Mutating a nanobody against an RNA polymerase sigma factor

The target is an RNA polymerase sigma factor, possibly a single domain of it: MSRPNDVLGKSDAELVRLSLQNQDNFLFIVQRYETKLLRYIRRISGVSAEDAEDVLQEVFIKVYLKLNDFDPDLKFSSWIYRITHNQVISHYRRLKARPVGLALGENSQLIDSLISSLNLEADVELALLRADIYKVLNRLDEKYREVIVLKYFEDKNYREISDILKKPMGTVGTLLNKAKDKFRAEFERHKDIHVQFL

The starting nanobody, numbered sequentially like the target, is: EVQLLESGGGLVQPGGSLRLSCAASGFIFILSAMSWVRQAPGKGPEWVSGIISYNGETYYADSVKGRFTISRDNSKNTLYLQMNSLRAEDTAVYYCAKVRGLSVRRGNFDYRGQGTLVTVSS

Folding the sequences together gives this model.
């Protein structure tokens, strides 16, 4: 059964319009984005579920208060992700948390997209990477982890990432390439450890 | 400034019903999870019920499940507790609580009001 206020077919623009007409309709934006943004916060920061929920509440408060200031030339999804990115920087990177990096229910298609972009060989190596992809990802510096998460786990294109991070598209491209190089190097180190024990 | 004002308490016989209200101000009500907490004379506080802001999910202590119903009216910034089939052990001061974050976990309160007394007695 659908919820009593089924808004699954409405665009983000429609949800924003409804929210500006009546503030109670802001709950539709919360319902659409809560799970996505909670996962994103945890993927880039590694904080506990409880801390991630606190960050997310602060995000939704900011979105609620700034909704009239939303630039319609920007995709709403990019705008809310930008606010989320900024909130994580301001509150949880300063806390020096090392990411726990536990899997958050990723589907195999997202993982396969990252894997194919790395030009890895052999079925055995791919099985090892699938089993330990989050361990490898968690060993990356935060900036490299975040751009990989945005591209491959959040399915953002270069323009969207540019808008989210407020970096030129060329810079995003360079950062992503370097992030993949760092990921590949870290996977090779991780792979060598596993081979040593076989 | 966060303000929480409870009302609707009183004297009622066992098996009776009461509805508590809590008027809230000083924060964005629709983005806050809310709870009811009670404190019986001479005892520590006991979490009773919670409600999540964005999906309306409700949670209850085992001692009140099936008898109490939490609800909210976001247009009036008001939280409610409908109490049915009241028992003597429900006698307590009932407090409305603003919960930190999106969680309604027990004991996790940013702020609590002054309370309203419920007495269940013959």
């Amino acid at each position: 059964m659908s919820r009593p206020n089924d808004v699954l077919g409405k665009s983000d623009a429609e949800l924003v319009r409804l929210s500006l007409q009546n503030q109670d309709n802001f709950l539709f934006i919360v319902q659409r984005y809560e799970t996505k943004l909670l996962r994103y916060i945890r993927r880039i920061s590694g904080v506990s579920a409880e801390d991630a929920e606190d960050v997310l509440q602060e995000v939704f408060i900011k979105v609620y208060l700034k909704l009239n200031d939303f630039d319609p030339d920007l995709k709403f999804s990019s705008w809310i992700y930008r606010i989320t990115h900024n909130q994580v920087i301001s509150h949880y990177r300063r806390l020096k948390a090392r990411p726990v990096g536990l899997a958050l229910g990723e589907n195999s298609q997202l993982i396969d997209s990252l894997i194919s972009s790395l030009n890895l060989e052999a079925d055995v190596e791919l099985a090892l990477l699938r089993a330990d992809i989050y361990k490898v990802l968690n060993r990356l510096d935060e900036k490299y982890r975040e751009v990989i998460v945005l591209k491959y786990f959040e399915d953002k294109n270069y323009r969207e990432i540019s808008d989210i991070l407020k970096k030129p598209m060329g810079t995003v491209g360079t950062l992503l390439n370097k992030a993949k190089d760092k990921f590949r190097a870290e996977f090779e180190r991780h792979k060598d450890i596993h081979v040593q024990f076989l | 400034e966060v303000q929480l004002l409870e009302s609707g308490g009183g004297l009622v016989q066992p098996g009776g019903s009461l509805r508590l209200s809590c008027a809230a101000s000083g924060f964005i009500f629709i983005l806050s999870a809310m709870s009811w907490v009670r404190q019986a004379p001479g005892k520590g506080p006991e979490w009773v019920s919670g409600i999540i802001s964005y999906n309306g999910e409700t949670y209850y202590a085992d001692s009140v499940k099936g008898r109490f119903t939490i609800s909210r009216d976001n247009s009036k910034n008001t939280l409610y507790l409908q109490m049915n089939s009241l028992r003597a052990e429900d006698t307590a001061v009932y407090y409305c609580a603003k919960v930190r974050g999106l969680s309604v976990r027990r004991g996790n309160f940013d702020y609590r009001g002054q309370g309203t007394l419920v007495t269940v007695s013959s």

All structures, gains, losses and neutral effects described here are computational estimates, not measurements.

Judged against the starting design, our first incumbent, p.Leu31Trp with p.Ser32Gly confers greatly diminished predicted binding. Binder Leu31, in CDR1, nestles against target Phe26, Phe60, Ile61 and Tyr64, while its neighbor Ser32 only grazes the target. The candidate has no reliable binding pose. Tryptophan may be too bulky for this hydrophobic patch, though glycine could also loosen the loop.

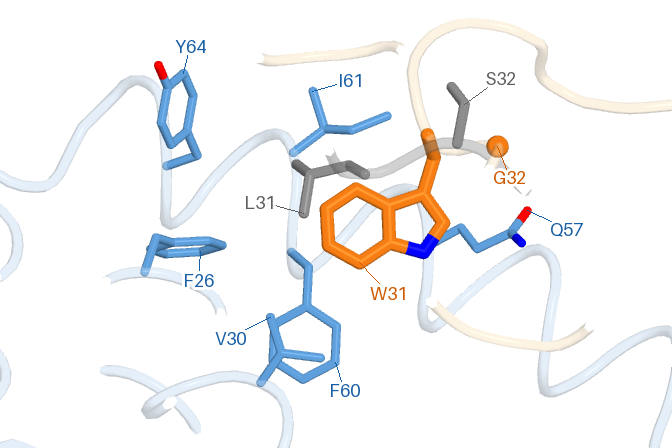
Mutations p.Leu31Trp and p.Ser32Gly beside target Phe26, Phe60 and Tyr64, with old side chains gray, new ones orange and target residues blue. Only one of the repeated predictions is pictured each time, with dashes for its possible hydrogen bonds; the discussion ignores those that don't recur across predictions.

For the candidate carrying p.Ser32Leu, p.Ser53Trp, p.Tyr54Gln and p.Gly101Gln, predicted binding strength shrinks sharply. Binder Tyr54, in CDR2, lies against target Val30 and hydrogen-bonds to Glu34. Replacing that ring while enlarging three small residues leaves no convincing complex, and we cannot apportion the blame.

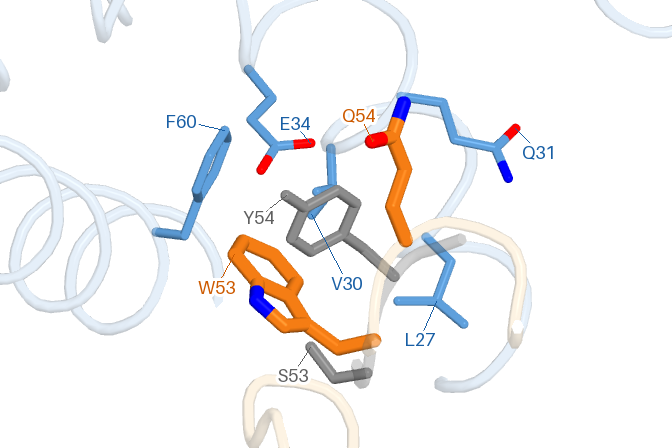
Mutations p.Tyr54Gln and p.Ser53Trp near target Leu27, Val30 and Glu34.

Consider p.Ser32Arg with p.Tyr54Ile, and the predicted consequence for complex formation: a large loss. No dependable pose emerges. Isoleucine cannot reproduce the tyrosine's hydrogen bond to target Glu34, and arginine may crowd a site where serine fits.

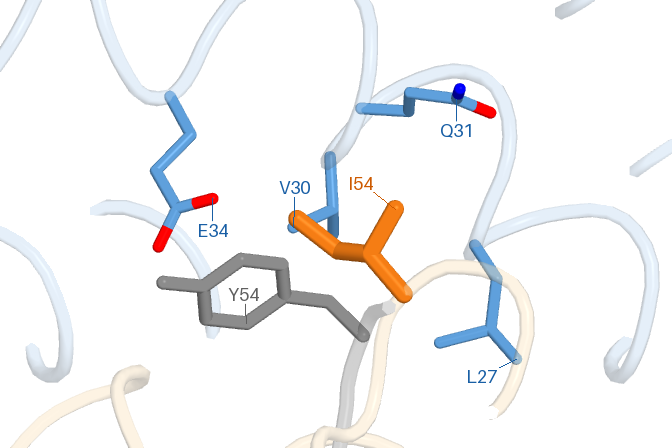
Mutation p.Tyr54Ile near target Val30, Gln31 and Glu34.

If p.Leu31Trp, p.Ser53Asn, p.Arg100Gly and p.Ser103Asp are introduced, the computed verdict is severe impairment. In CDR3, Arg100 gives up its salt bridge to target Asp54, and position 103 becomes acidic where serine skims target Glu53. The candidate cannot be placed confidently, so charge mismatch is only a suspect, as is the tryptophan.

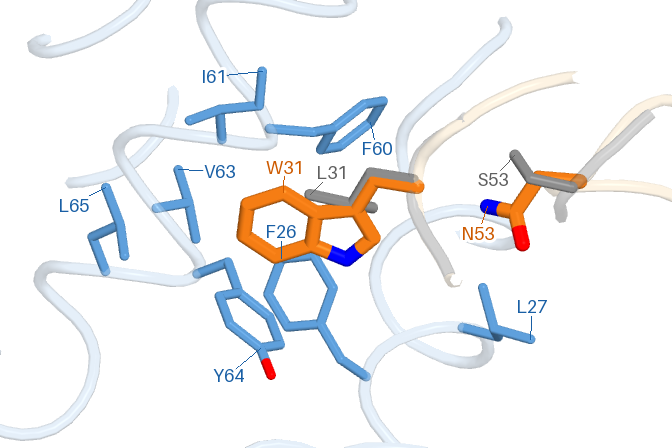
Mutations p.Leu31Trp and p.Ser53Asn, overlaid on the incumbent's pose, near target Phe26, Leu27 and Phe60.

Note that p.Ile30Leu with p.Ser103Arg improves predicted affinity. In CDR1, Leu30 settles against target Leu27 and Tyr64, which isoleucine only brushes. In CDR3, Arg103 forms salt bridges to target Glu34 and Glu53. Better shape and complementary charge may both contribute. This candidate becomes the incumbent.

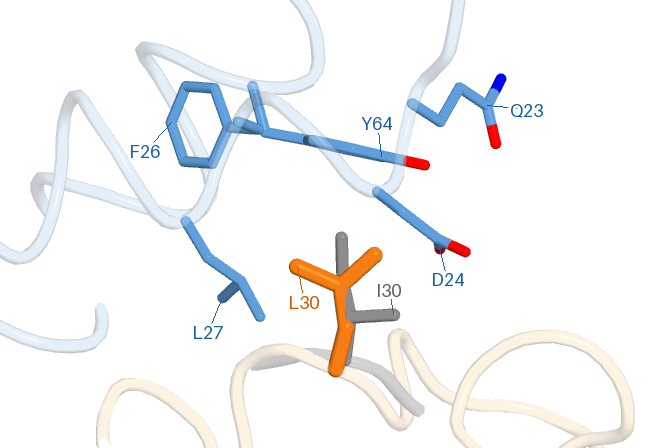
Mutation p.Ile30Leu near target Phe26, Leu27 and Tyr64.

Judged against that incumbent, the set p.Ala33Gly, p.Ser53Ile, p.Leu102Met and p.Arg106Pro confers improved predicted binding. Binder Met102 meets target Leu56, Gln57 and Phe60, just as leucine does. Binder Ile53 makes only glancing contact, and positions 33 and 106 make no lasting contact before or after. Elsewhere, framework Asn74 gains a backbone hydrogen bond to target Gln23, while binder Tyr54 loses its packing against target Val30 and Glu34, suggesting a subtle reseating. All four mutations are carried forward.

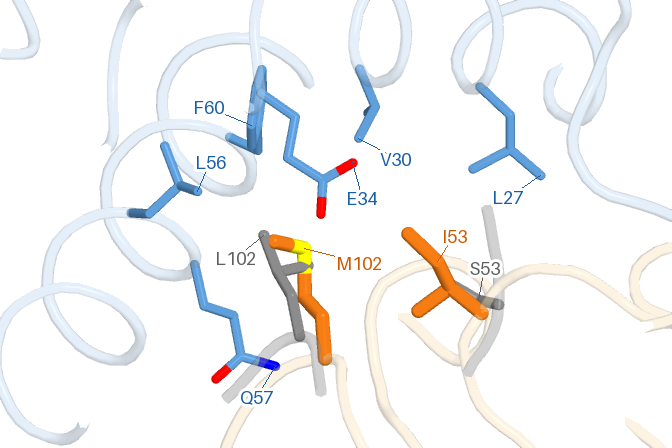
Mutations p.Leu102Met and p.Ser53Ile near target Leu27, Leu56 and Phe60.

For the candidate with p.Gly101Leu and p.Arg103Ser, modelled binding strength falls steeply. Serine surrenders both salt bridges. Binder Leu101 keeps the backbone hydrogen bond to target Gln57 and presses on Gln57 and Phe60, but binder Met102 loses those same partners. The leucine seems to displace its neighbor, so an added contact need not be a net gain.

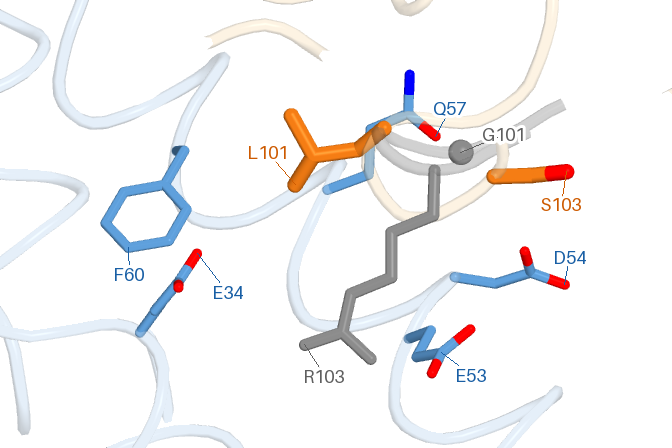
Mutations p.Gly101Leu and p.Arg103Ser near target Glu34, Glu53, Gln57 and Phe60.

Take p.Leu31Lys, p.Arg100Lys, p.Gly101Leu and p.Arg105Ser, and their predicted consequence for complex formation: a heavy loss. In the incumbent, Arg100 pairs with target Asp51 and Asp54, and binder Arg105 with target Glu53 and Asp54. The candidate yields no trustworthy pose, plausibly because it disturbs this network while pushing a charged lysine into the hydrophobic patch.

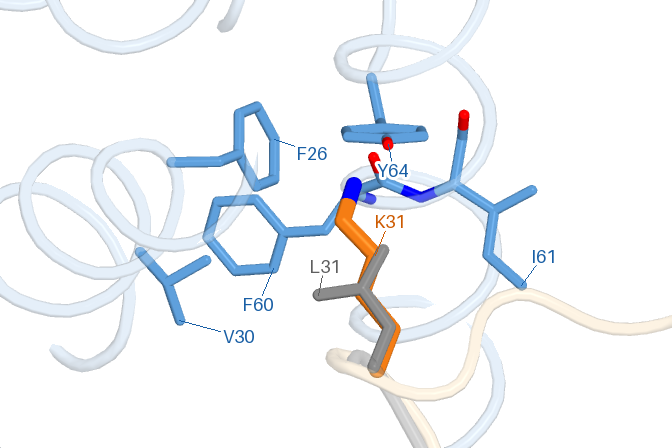
Mutation p.Leu31Lys, overlaid on the incumbent's pose, near target Phe26, Phe60 and Ile61.

If p.Leu30Met, p.Tyr54Asp, p.Asn55Trp and p.Met102Ser are introduced, the expected verdict is much weaker binding. Binder Met30 still lies against target Leu27 and Tyr64, and position 55 trades target Met1 for Arg3, Leu27 and Gln31. However, binder Asp54 loses contact, perhaps repelled by target Glu34, and the small Ser102 gives up methionine's hydrophobic packing.

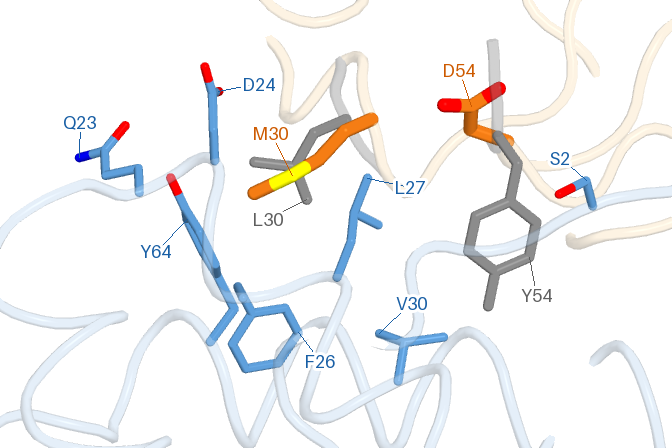
Mutations p.Leu30Met and p.Tyr54Asp near target Phe26, Leu27, Val30 and Tyr64.

Note that p.Gly33Ala with p.Met102Leu weakens predicted affinity. Both restore starting residues, and their own contacts do not explain the result: position 33 still has no steady partner, and position 102 keeps the same three. The effect may be indirect, since binder Leu30 and Asn74 both let go of target Gln23.

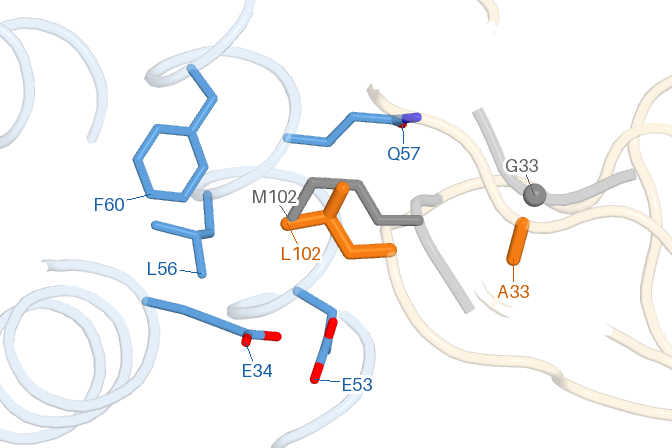
Mutations p.Met102Leu and p.Gly33Ala with target Leu56, Gln57 and Phe60.

Judged against the incumbent, p.Leu31Tyr alone confers greatly diminished predicted binding. Leucine's fit against target Phe26, Phe60 and Ile61 gives way to an uncertain pose. This mutation isolates position 31. Together with the tryptophan and lysine candidates, it suggests that the patch needs a compact, nonpolar side chain.

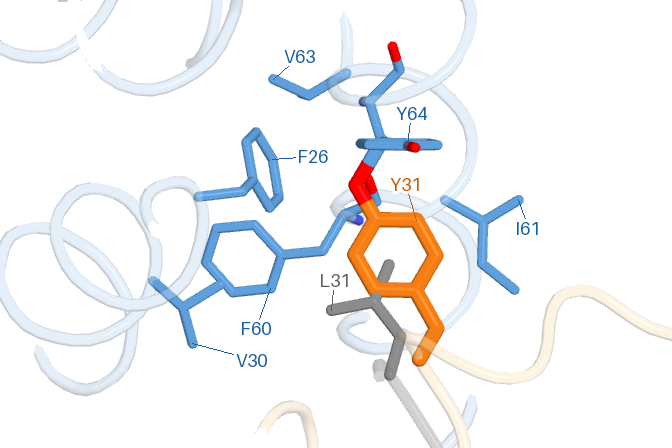
Mutation p.Leu31Tyr near target Phe26, Phe60, Ile61 and Tyr64.

For the candidate with p.Leu30Tyr, p.Tyr54Phe, p.Asn55Leu and p.Gly101Lys, computed binding strength drops far. Phenylalanine lacks the hydroxyl to bond with target Glu34, the asparagine touching target Met1 is replaced, and binder positions 30 and 101 gain bulk. With no credible pose, the cause stays open.

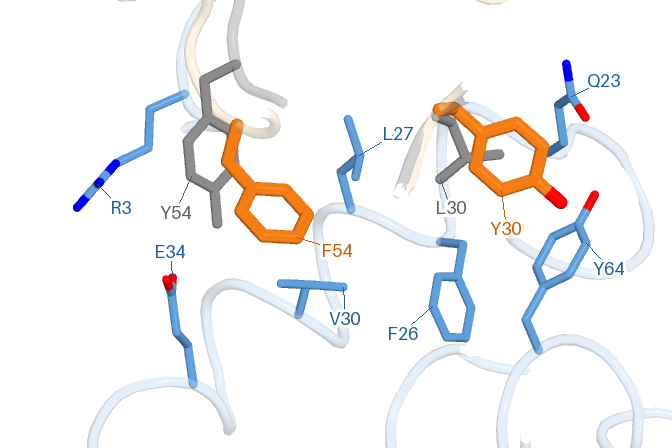
Mutations p.Tyr54Phe and p.Leu30Tyr, overlaid on the incumbent's pose, near target Leu27, Glu34 and Tyr64.

Consider p.Ile52Ser and its predicted consequence for complex formation: a gain. This CDR2 isoleucine only brushes target Arg3, and serine has no stable partner, so local contacts offer little explanation. Binder Leu30 does gain target Phe26, hinting that the smaller residue lets the loops settle differently. The mutation joins the incumbent.

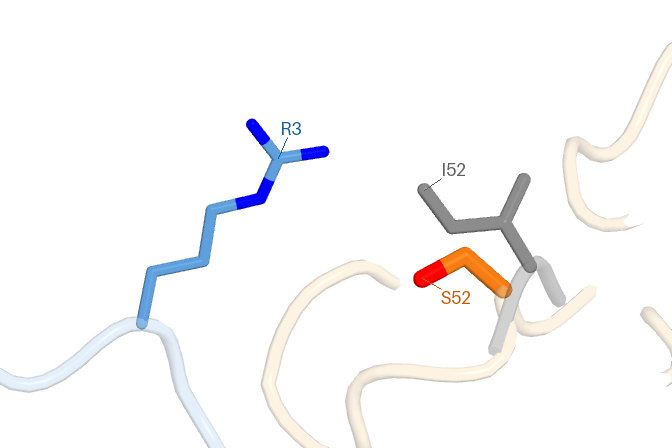
Mutation p.Ile52Ser with target Arg3.

If p.Leu30Val and p.Tyr54Val are introduced, the modelled verdict is major impairment. Binder Leu30 spans target Gln23, Phe26, Leu27 and Tyr64, whereas valine reaches only Leu27. Binder Val54 rests on target Val30 and Gln31 but forfeits the Glu34 hydrogen bond. Valine appears too short at one site and lacks a polar group at the other.

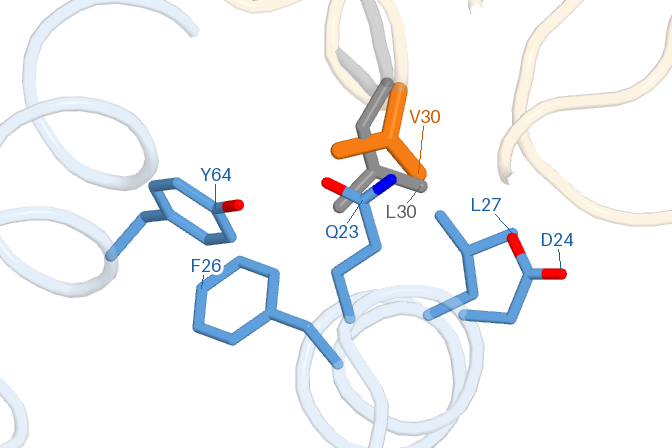
Mutation p.Leu30Val near target Gln23, Phe26, Leu27 and Tyr64.

Note that p.Tyr54Phe with p.Met102Tyr leaves predicted affinity about as it is. Binder Phe54 loses the hydrogen bond to target Glu34 and leans on Val30 and Gln31. Binder Tyr102 now bonds to that glutamate while still touching target Leu56 and Gln57, so one mutation may compensate for the other. The incumbent stays.

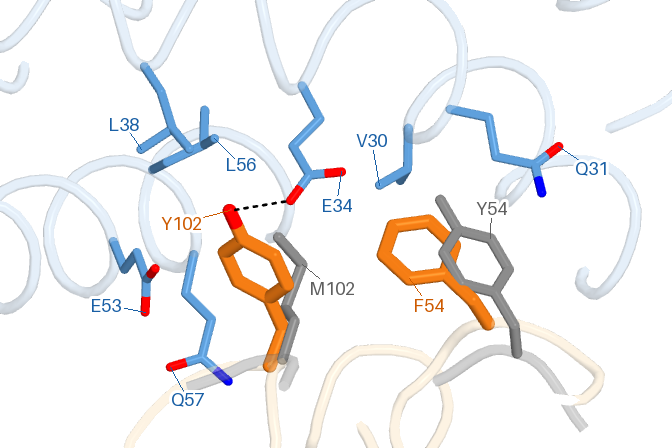
Mutations p.Met102Tyr and p.Tyr54Phe near target Val30, Glu34, Leu56 and Gln57.

The best design overall, predicted to bind far better than the start, carries p.Ile30Leu, p.Ala33Gly, p.Ile52Ser, p.Ser53Ile, p.Leu102Met, p.Ser103Arg and p.Arg106Pro: EVQLLESGGGLVQPGGSLRLSCAASGFIFLLSGMSWVRQAPGKGPEWVSGISIYNGETYYADSVKGRFTISRDNSKNTLYLQMNSLRAEDTAVYYCAKVRGMRVRPGNFDYRGQGTLVTVSS

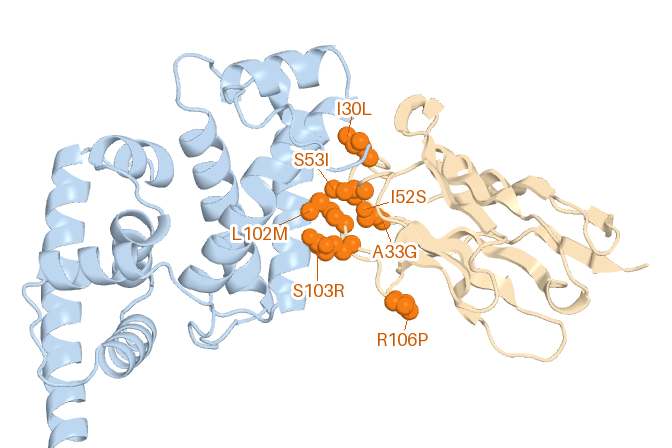
The final complex, with the target pale blue, the binder pale orange and side chains that differ from the start as orange spheres.

For this target, the predictions favor leucines at binder positions 30 and 31, covering the hydrophobic surface of target Phe26, Leu27, Phe60, Ile61 and Tyr64. They favor binder Met102 against target Leu56 and Phe60, accompanied by small residues at binder positions 33 and 52. They also favor arginines at binder positions 100, 103 and 105, facing target Glu34, Asp51, Glu53 and Asp54, and a tyrosine that bonds to Glu34, from binder position 54 or possibly 102.

The predictions disfavor an aromatic residue at binder position 31. Less certainly, because these mutations come in combinations, they disfavor lysine at 31, valine at 30, replacing Ser32 or Gly101, shrinking residue 102 to serine, and removing the arginines that face the target's acidic residues.